Designing a minibinder for a helix-turn-helix protein

A phenylalanine stands out from one helix of the target, a helix-turn-helix protein from Acidaminococcaceae. With a nearby leucine and methionine, it forms a hydrophobic patch bordered by arginines, lysines and glutamates. The binder is a helical protein of 93 residues. All structures and binding effects here come from computation rather than measurement.

Target sequence: MDILEKECRRIGLNIMFRRKELQMTQETLASLSGVSRSRISDIERGREVFKISSLMLIAEALQIDYRELLK

Starting binder: EEEEDGGTEEERQRRVRAAGLEAADILQPFFSAAQAGNIPSRREIRRVLRRIRRAFRRNGVSRRRLRETGMDDESLSKDVADRLREIRRRRNQ

Modelled complex:
């Protein structure tokens, strides 16, 4: 498994757990971020490389600096 | 672990955030192995959930807060099972 795939999976899990911390559904996150629910689901599962713009929109909706999602 | 959380709401939120980051670190290699074909047994699933539960306790997150955030054993077990089913589905293609 390549490094990019591992990093996307890690970031996706960080997104999922931050969303849970806020008691937010994937649909609510999609609504607040403007990123489709299906793409939110794919990102959380680490299924695709996502644009930095998508990550920044998601971080804003999650009320956190996007760099916290990279940890 | 007791139901009541100590400290300020900000401190409690920081503990949940730290717990989530640790849980993600535990789950990332678990799912990576499954994607590579090492499908976990029910025993291995229980073991990874126990590791996460211990991490939540180390971070001082109450059982009440875990339920509120969907990080309790039942919720995480469902999330893990759902993701493993998707991984298996994709591998069968």
């Amino acid at each position: 498994m390549d490094i990019l795939e591992k990093e996307c999976r890690r970031i996706g899990l960080n997104i999922m757990f931050r969303r849970k911390e806020l008691q937010m559904t994937q649909e609510t996150l999609a609504s607040l971020s403007g990123v489709s629910r299906s793409r939110i689901s794919d990102i959380e599962r680490g299924r695709e490389v996502f644009k930095i713009s998508s990550l920044m929109l998601i971080a804003e909706a999650l009320q956190i600096d996007y760099r916290e999602l990279l940890k | 672990e007791e139901e009541e959380d100590g400290g300020t709401e900000e401190e409690r939120q920081r503990r949940v955030r730290a717990a989530g980051l640790e849980a993600a670190d535990i789950l990332q290699p678990f799912f990576s192995a499954a994607q590579a074909g090492n499908i976990p047994s029910r025993r291995e699933i229980r073991r990874v959930l126990r590791r996460i539960r211990r991490a939540f306790r180390r971070n001082g997150v109450s059982r009440r807060r875990l339920r509120e955030t969907g990080m309790d054993d039942e919720s995480l077990s469902k999330d893990v099972a759902d993701r493993l089913r998707e991984i298996r589905r994709r591998r069968n293609q």

At the outset, binder helix 1 lies across target L13 and F17, while helix 4 reaches target K20, R45 and R47. Each round edits the best binder so far, called the current lead, and is judged against it.

1. What does Q28M/E68H/E86D do to the starting design? Binder Q28 lies against target K6, R9 and R10, binder E68 grazes target Q23, and binder E86 rests on target R45 and pairs with R47. The modelled interface improves, and this variant becomes the current lead. M28 adds target L13 to its contacts, D86 forms salt bridges with both R45 and R47, and H68 still only grazes Q23. Hydrophobic packing and charge pairing may both contribute, but their shares cannot be separated.

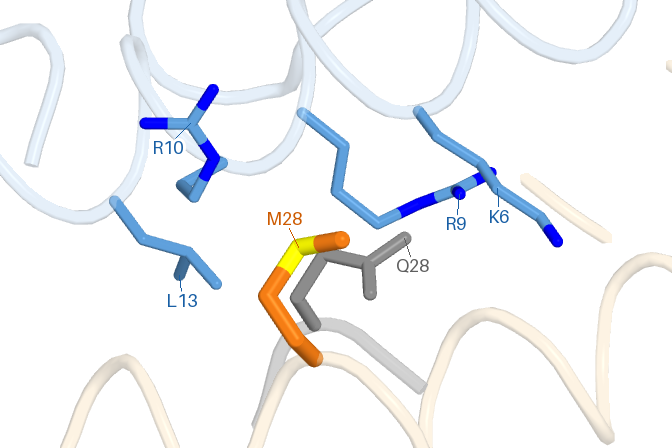
Q28M beside target K6, R9, R10 and L13, with the old side chain gray, the new one orange and target residues blue. Only one of the repeated predictions is pictured each time, with dashes for its possible hydrogen bonds; the description keeps to bonds found in a majority of the models.

2. How does Q13Y/F56L/D86Q fare? Binder Q13 brushes target E21, F56 has no steady partner on the target, and D86 pairs with target R45 and R47. The set is predicted to weaken binding greatly, and no reliable pose emerges. Removing the charge that suits those arginines is a plausible cause, though F56L could also disturb the binder's fold.

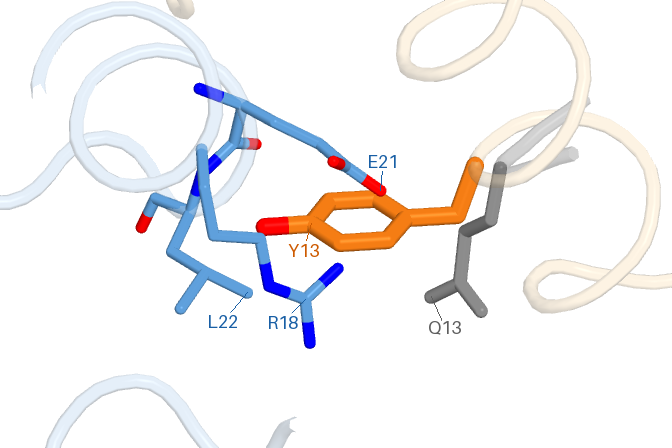
Q13Y near target R18, E21 and L22, overlaid on the earlier pose.

3. What follows from R17I/D82W/R83W? Binder R17 touches target E21 near the like-charged R18, and D82 skims target R45. Binder R83 lies against target L13 and R45 and hydrogen-bonds to the E44 backbone. The modelled interface deteriorates sharply, leaving the binder's placement uncertain. Neighboring tryptophans may crowd this polar edge, and neither can copy arginine's long, flexible reach.

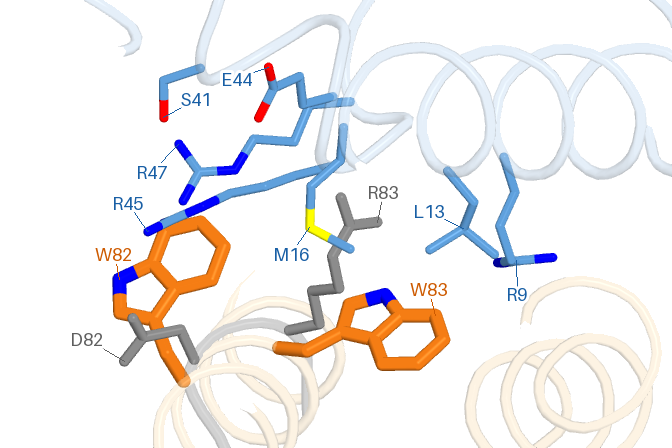
D82W and R83W near target L13, E44, R45 and R47, overlaid on the earlier pose.

4. What is the effect of F31Q/D82Q? Binder F31 rests on target L13, while D82 has only a light contact with target R45. The pair is computed to be highly unfavorable, with no dependable pose. Glutamine probably covers leucine less well than an aromatic ring does, although the lost charge at 82 may matter too.

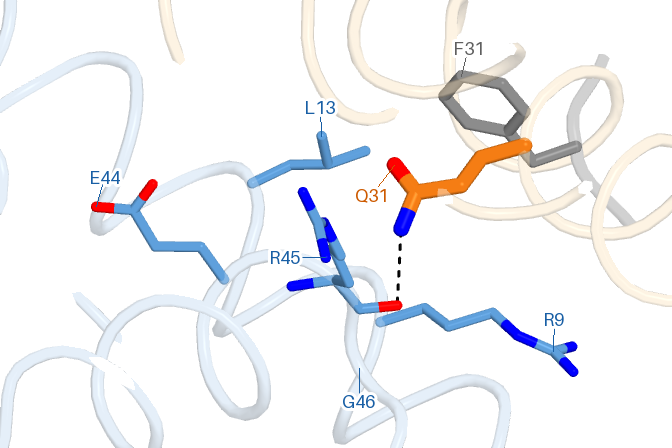
F31Q with target R9, L13, E44 and R45.

5. What happens with M28W alone? Binder M28 fits among target K6, R9, R10 and L13. This edit is predicted to be very harmful, and the binder finds no convincing position. Flexible methionine can thread between long side chains, whereas tryptophan's rigid rings are likely too broad for the space.

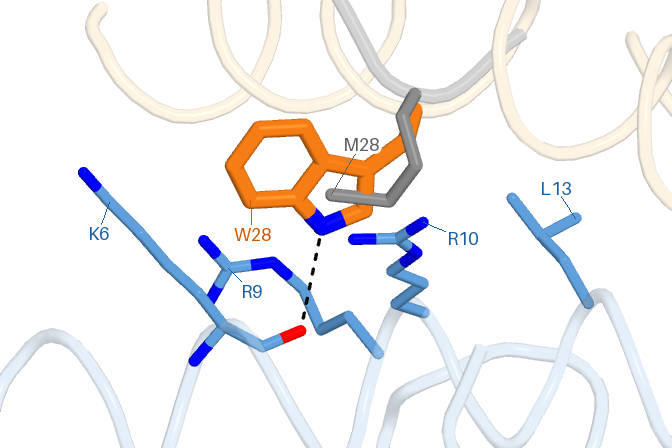
M28W among target K6, R9, R10 and L13.

6. How does T69I compare with the current lead? Binder T69, in helix 3, lies against target K20 and E21. The edit is predicted to strengthen binding and is carried forward. I69 leans on target Q23 instead. Farther away, binder D82 settles against target R45, binder R85 nears that same like-charged arginine, and binder R90 pairs with target E5. The benefit may come from a small adjustment across the interface as well as from isoleucine's larger nonpolar surface.

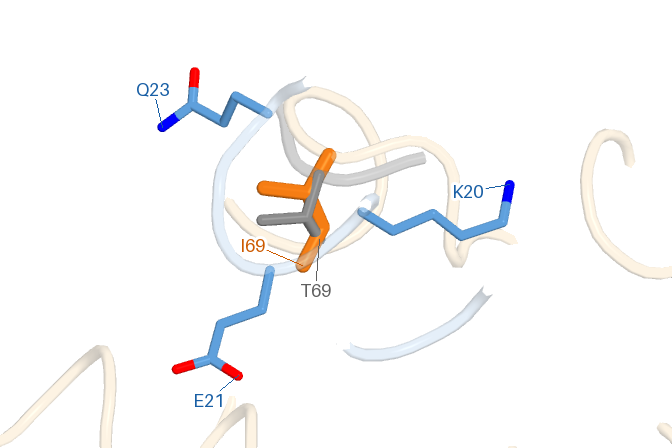
T69I near target K20, E21 and Q23.

7. Where does A24G/S32N/L76W lead? Binder A24 sits on target L13 and F17, S32 brushes target K6 and R9, and L76 meets target F17 from helix 4. The modelled interface deteriorates badly, and the pose becomes unreliable. Glycine removes a packing methyl and tends to loosen helices, while tryptophan may overfill the space beside F17. Either could be responsible.

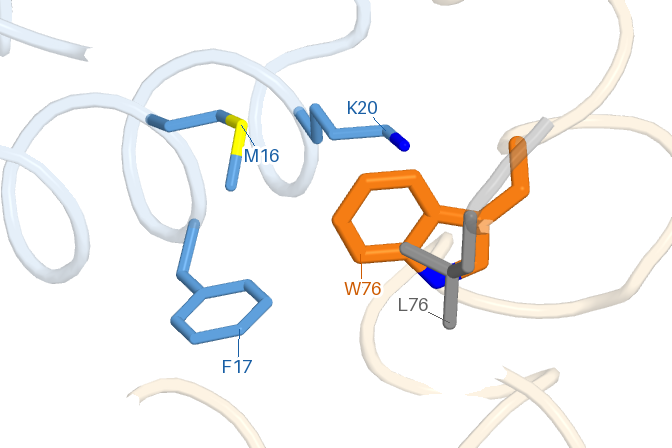
L76W beside target M16, F17 and K20.

8. What comes of L21Y/R90K? Binder L21 only skims target N14, and binder R90 pairs with target E5 but sits near the like-charged R9. The pair is computed to be favorable and joins the current lead. Y21 lies against target N14 and K71 and hydrogen-bonds to the backbone of target E68. K90 keeps the E5 salt bridge and rests on that residue, without the close approach to R9. Tyrosine's reach and reduced repulsion are both plausible reasons.

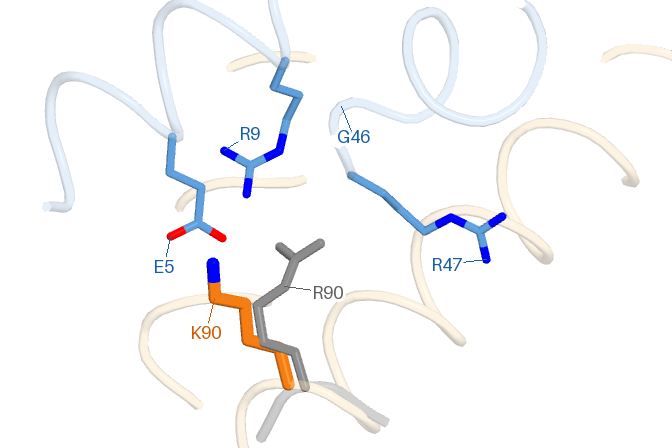
R90K with target E5, R9, G46 and R47.

9. How does the binder respond to V16N/G20F/S77A? Its V16 touches target E21, G20 lightly meets target F17, and S77 makes no lasting target contact. These edits are predicted to weaken binding severely. The pose shifts: N16 has no steady partner, F20 grazes target I52 and L70, binder A24 and L27 leave target F17, and A24 also leaves L13. A ring replacing glycine may push helix 1 off the hydrophobic patch.

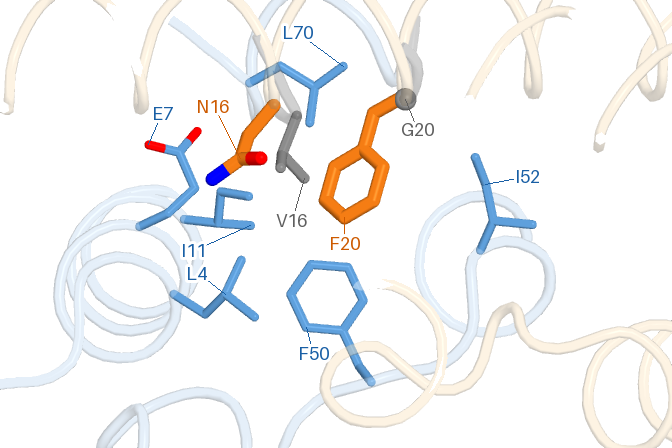
V16N and G20F with target residues including F50, I52 and L70, with the old binder overlaid on the new pose.

10. What does reversing a charge with R83E do? Binder R83 lies against target L13 and R45 and donates a hydrogen bond to the E44 backbone. The reversal is computed to be strongly unfavorable. E83 forms salt bridges with target R9, R45 and R47, but the hydrogen bond and L13 contact disappear. Binder M28 also loses target L13, D79 loses target M16, and D82 stops resting on target R45. The new charge pairs apparently cannot repay these losses.

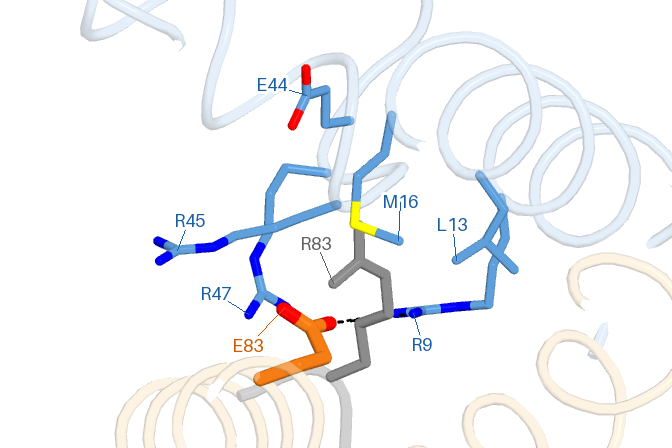
R83E amid target R9, L13, E44, R45 and R47.

11. What about A23R/D25E/D79R? Binder A23 touches target F17, D25 pairs with target R10, and D79 rests on target M16 while pairing with K20. The combination is predicted to be very harmful, and no clear pose results. R79 would put a positive charge beside K20, and R23 would bring bulk and charge to F17. The milder D25E cannot be judged separately.

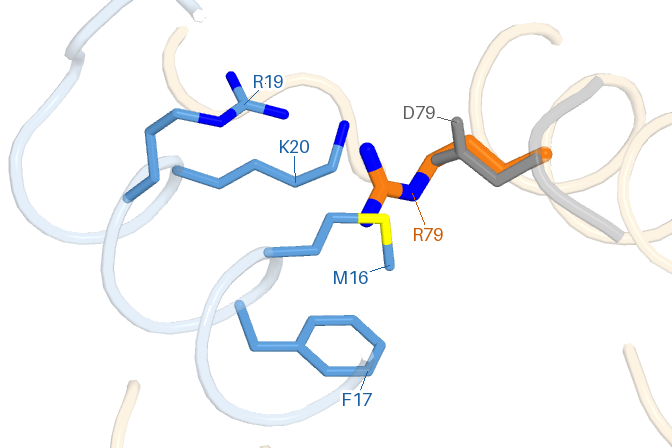
D79R near target M16, F17, R19 and K20, overlaid on the earlier pose.

12. How does R83D/D86S turn out? Binder R83 contacts target L13, R45 and the E44 backbone, while D86 pairs with target R45 and R47. The modelled interface deteriorates greatly. D83 makes salt bridges with target R9 and R45 but lacks the L13 and E44 contacts. S86 offers only a hydrogen bond to R47, and binder D82 loses R45. As in round 10, an acid seems a poor substitute at 83, though D86S may share the cost.

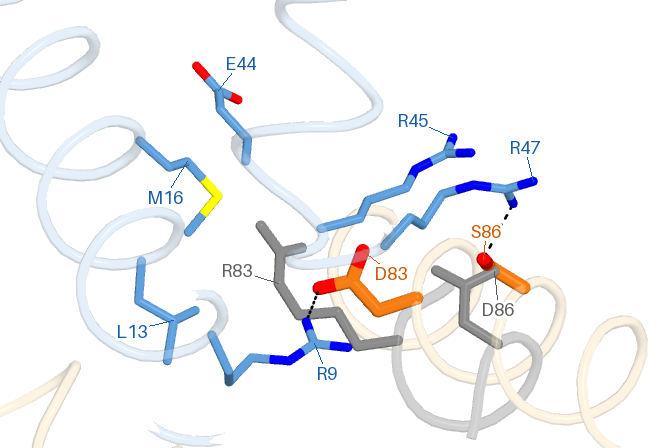
R83D and D86S with target R9, L13, E44, R45 and R47.

13. What is the result of G20L by itself? Binder G20, which has no side chain, just reaches target F17. The edit is predicted to weaken binding drastically, and the model cannot place the binder with confidence. Together with round 9, this suggests that helix 1 passes too close to the target here for a large side chain.

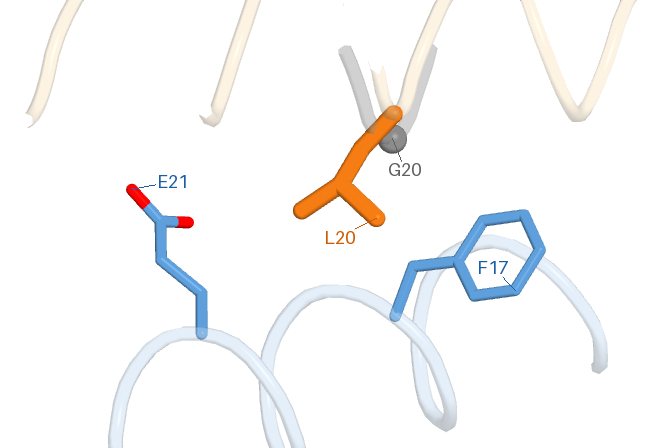
G20L next to target F17 and E21.

14. What does A24F/M71K/D86S bring? Binder A24 sits against target L13 and F17, loop residue M71 against target F17 and K20, and D86 against target R45 and R47. The set is computed to be deeply unfavorable and yields no trustworthy pose. Each edit has a possible cost: crowding at 24, a like charge near K20, and lost salt bridges at 86.

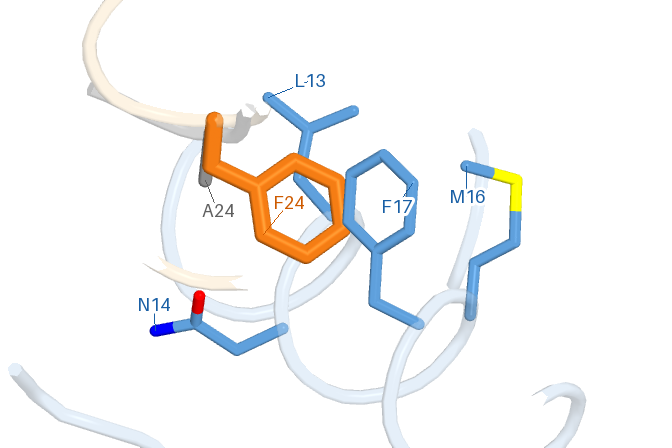
A24F near target L13, N14, M16 and F17, overlaid on the earlier pose.

15. How does G70V/L76G affect the complex? Binder G70 hydrogen-bonds through its loop backbone to target K20, and L76 rests on target F17. The modelled interface deteriorates steeply, with no settled placement. Branched valine may restrict the loop's shape, while glycine at 76 strips hydrophobic cover from F17.

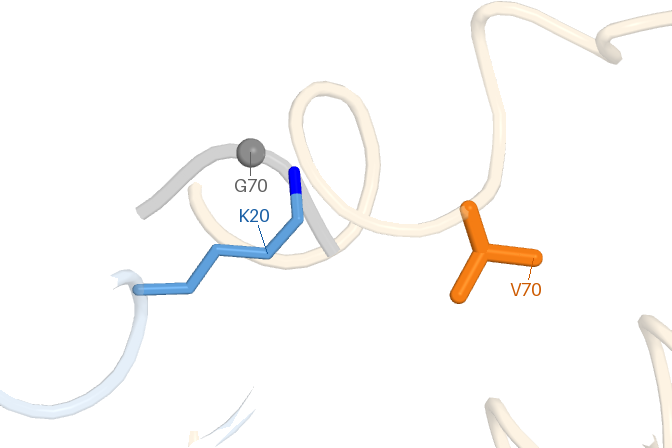
G70V beside target K20, overlaid on the earlier pose.

16. What should be expected of R17P/H68W? Binder R17 now forms a salt bridge with target E21, though it remains near R18, and binder H68 brushes target Q23. The pair is predicted to be highly harmful, leaving the pose unresolved. Proline removes the charge and probably distorts helix 1. Tryptophan's part is unknown.

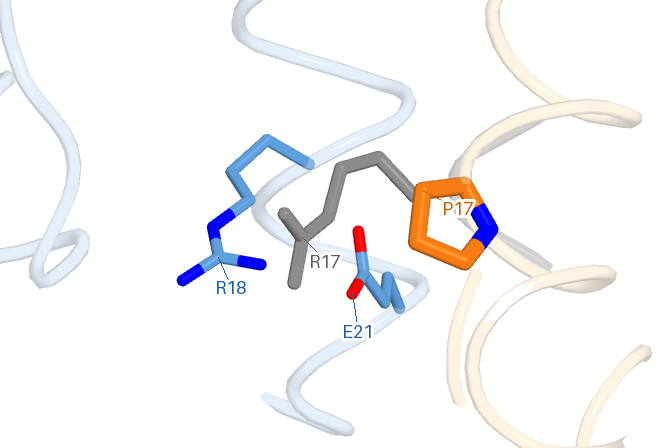
R17P near target R18 and E21, overlaid on the earlier pose.

17. What changes with V16T/R65L/R83M? Binder V16 touches target E21, R65 grazes target Q23, and R83 contacts target L13, R45 and the E44 backbone. These edits are computed to be very unfavorable. T16 keeps E21, L65 has no steady partner, and M83 lies against target L13, M16 and R45. Binder Y21 gains contact with target E68, as does binder I87 with target R9, so the contacts explain the large drop poorly. The likeliest costs are binder D82's lost salt bridge to R45 and the missing E44 hydrogen bond, which E83 and D83 also lack.

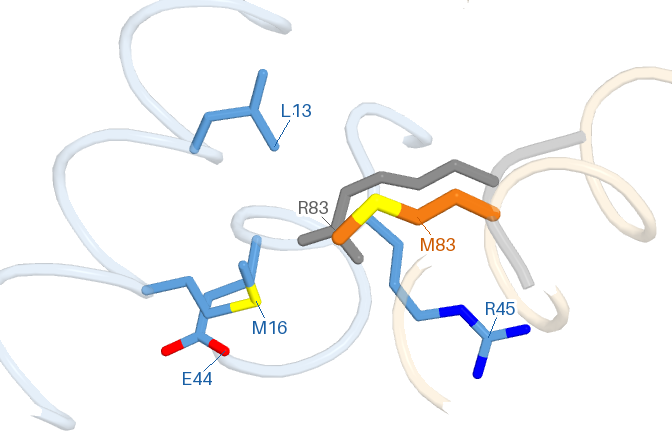
R83M with target L13, M16, E44 and R45.

18. How does Y21I/F31Y/Q35E perform? Binder Y21 contacts target N14, K71 and the E68 backbone, F31 rests on target R9 and L13, and Q35 hydrogen-bonds to that R9. Binding is predicted to weaken sharply, and no credible pose is found. Isoleucine lacks tyrosine's reach and hydroxyl, and a hydroxyl added at 31 may fit poorly. Any attraction between E35 and R9 seems insufficient to compensate.

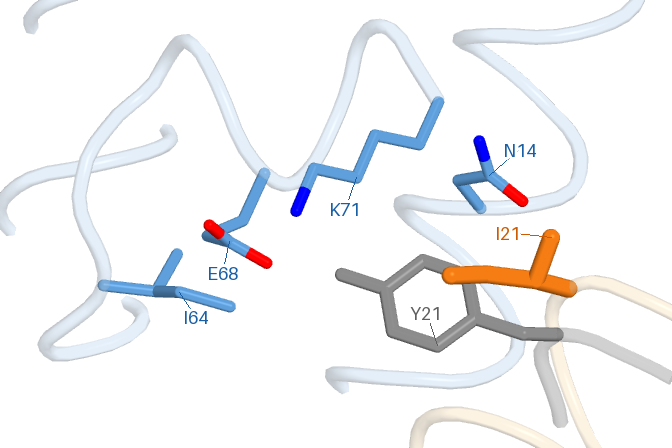
Y21I with target N14, I64, E68 and K71.

19. What does G70N do on its own? Binder G70 offers its backbone to target K20 for a hydrogen bond. The modelled interface deteriorates heavily. The pose shifts, N70 makes no steady contact, and binder D25 loses its salt bridge with target R10. Read alongside round 15, this suggests the loop needs glycine's small size or flexibility to meet K20.

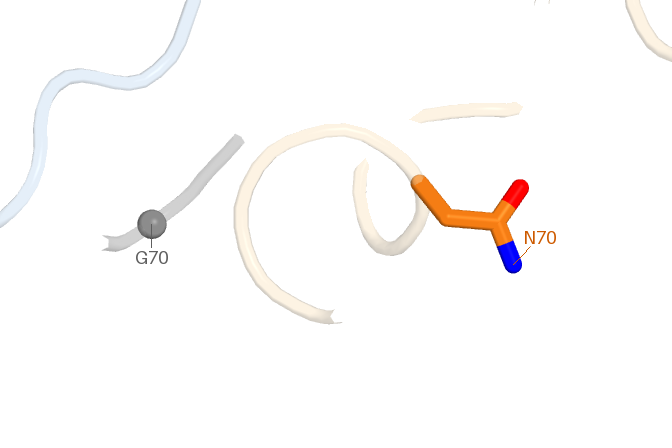
G70N, with the old binder overlaid on the new pose.

The best design overall comes from round 8 and carries L21Y/Q28M/E68H/T69I/E86D/R90K. Its modelled interface is confidently placed and greatly improved over the start.

Final binder: EEEEDGGTEEERQRRVRAAGYEAADILMPFFSAAQAGNIPSRREIRRVLRRIRRAFRRNGVSRRRLRHIGMDDESLSKDVADRLRDIRRKRNQ

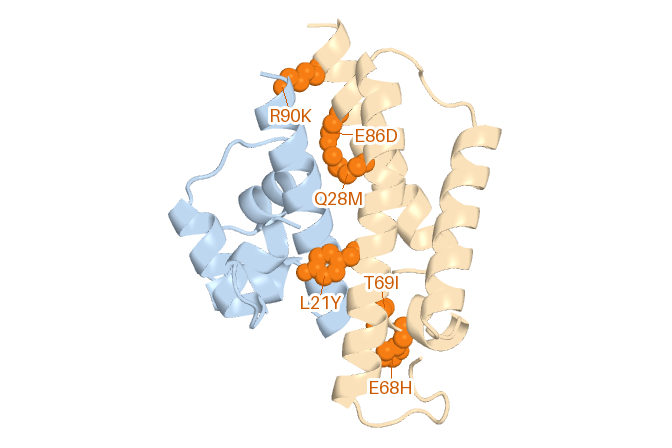
The final complex, with the target pale blue, the binder pale orange and side chains that differ from the start as orange spheres.

The predictions favor a close hydrophobic fit over target L13 and F17. Binder G20, A23 and A24 stay small, while L27, M28, F31, M71 and L76 supply nonpolar cover. At the edges, they favor tyrosine at binder 21 reaching target N14, E68 and K71, isoleucine at 69 beside target Q23, and glycine at 70 presenting its backbone to target K20.

Around this patch, the favored design matches charges: binder D25 with target R10, D79 with target K20, D82 and D86 with target R45, D86 also with R47, R17 with target E21, and K90 with target E5. Binder 83 is best left as arginine despite its positive neighbors, probably because it both packs on target L13 and bonds to the E44 backbone.

The single edits give the clearest predicted warnings: avoid bulk at binder 20, tryptophan at 28, replacing G70, and trading R83 for an acid, even one that adds salt bridges. The other preferences rest on grouped edits or modelled contacts and are less certain.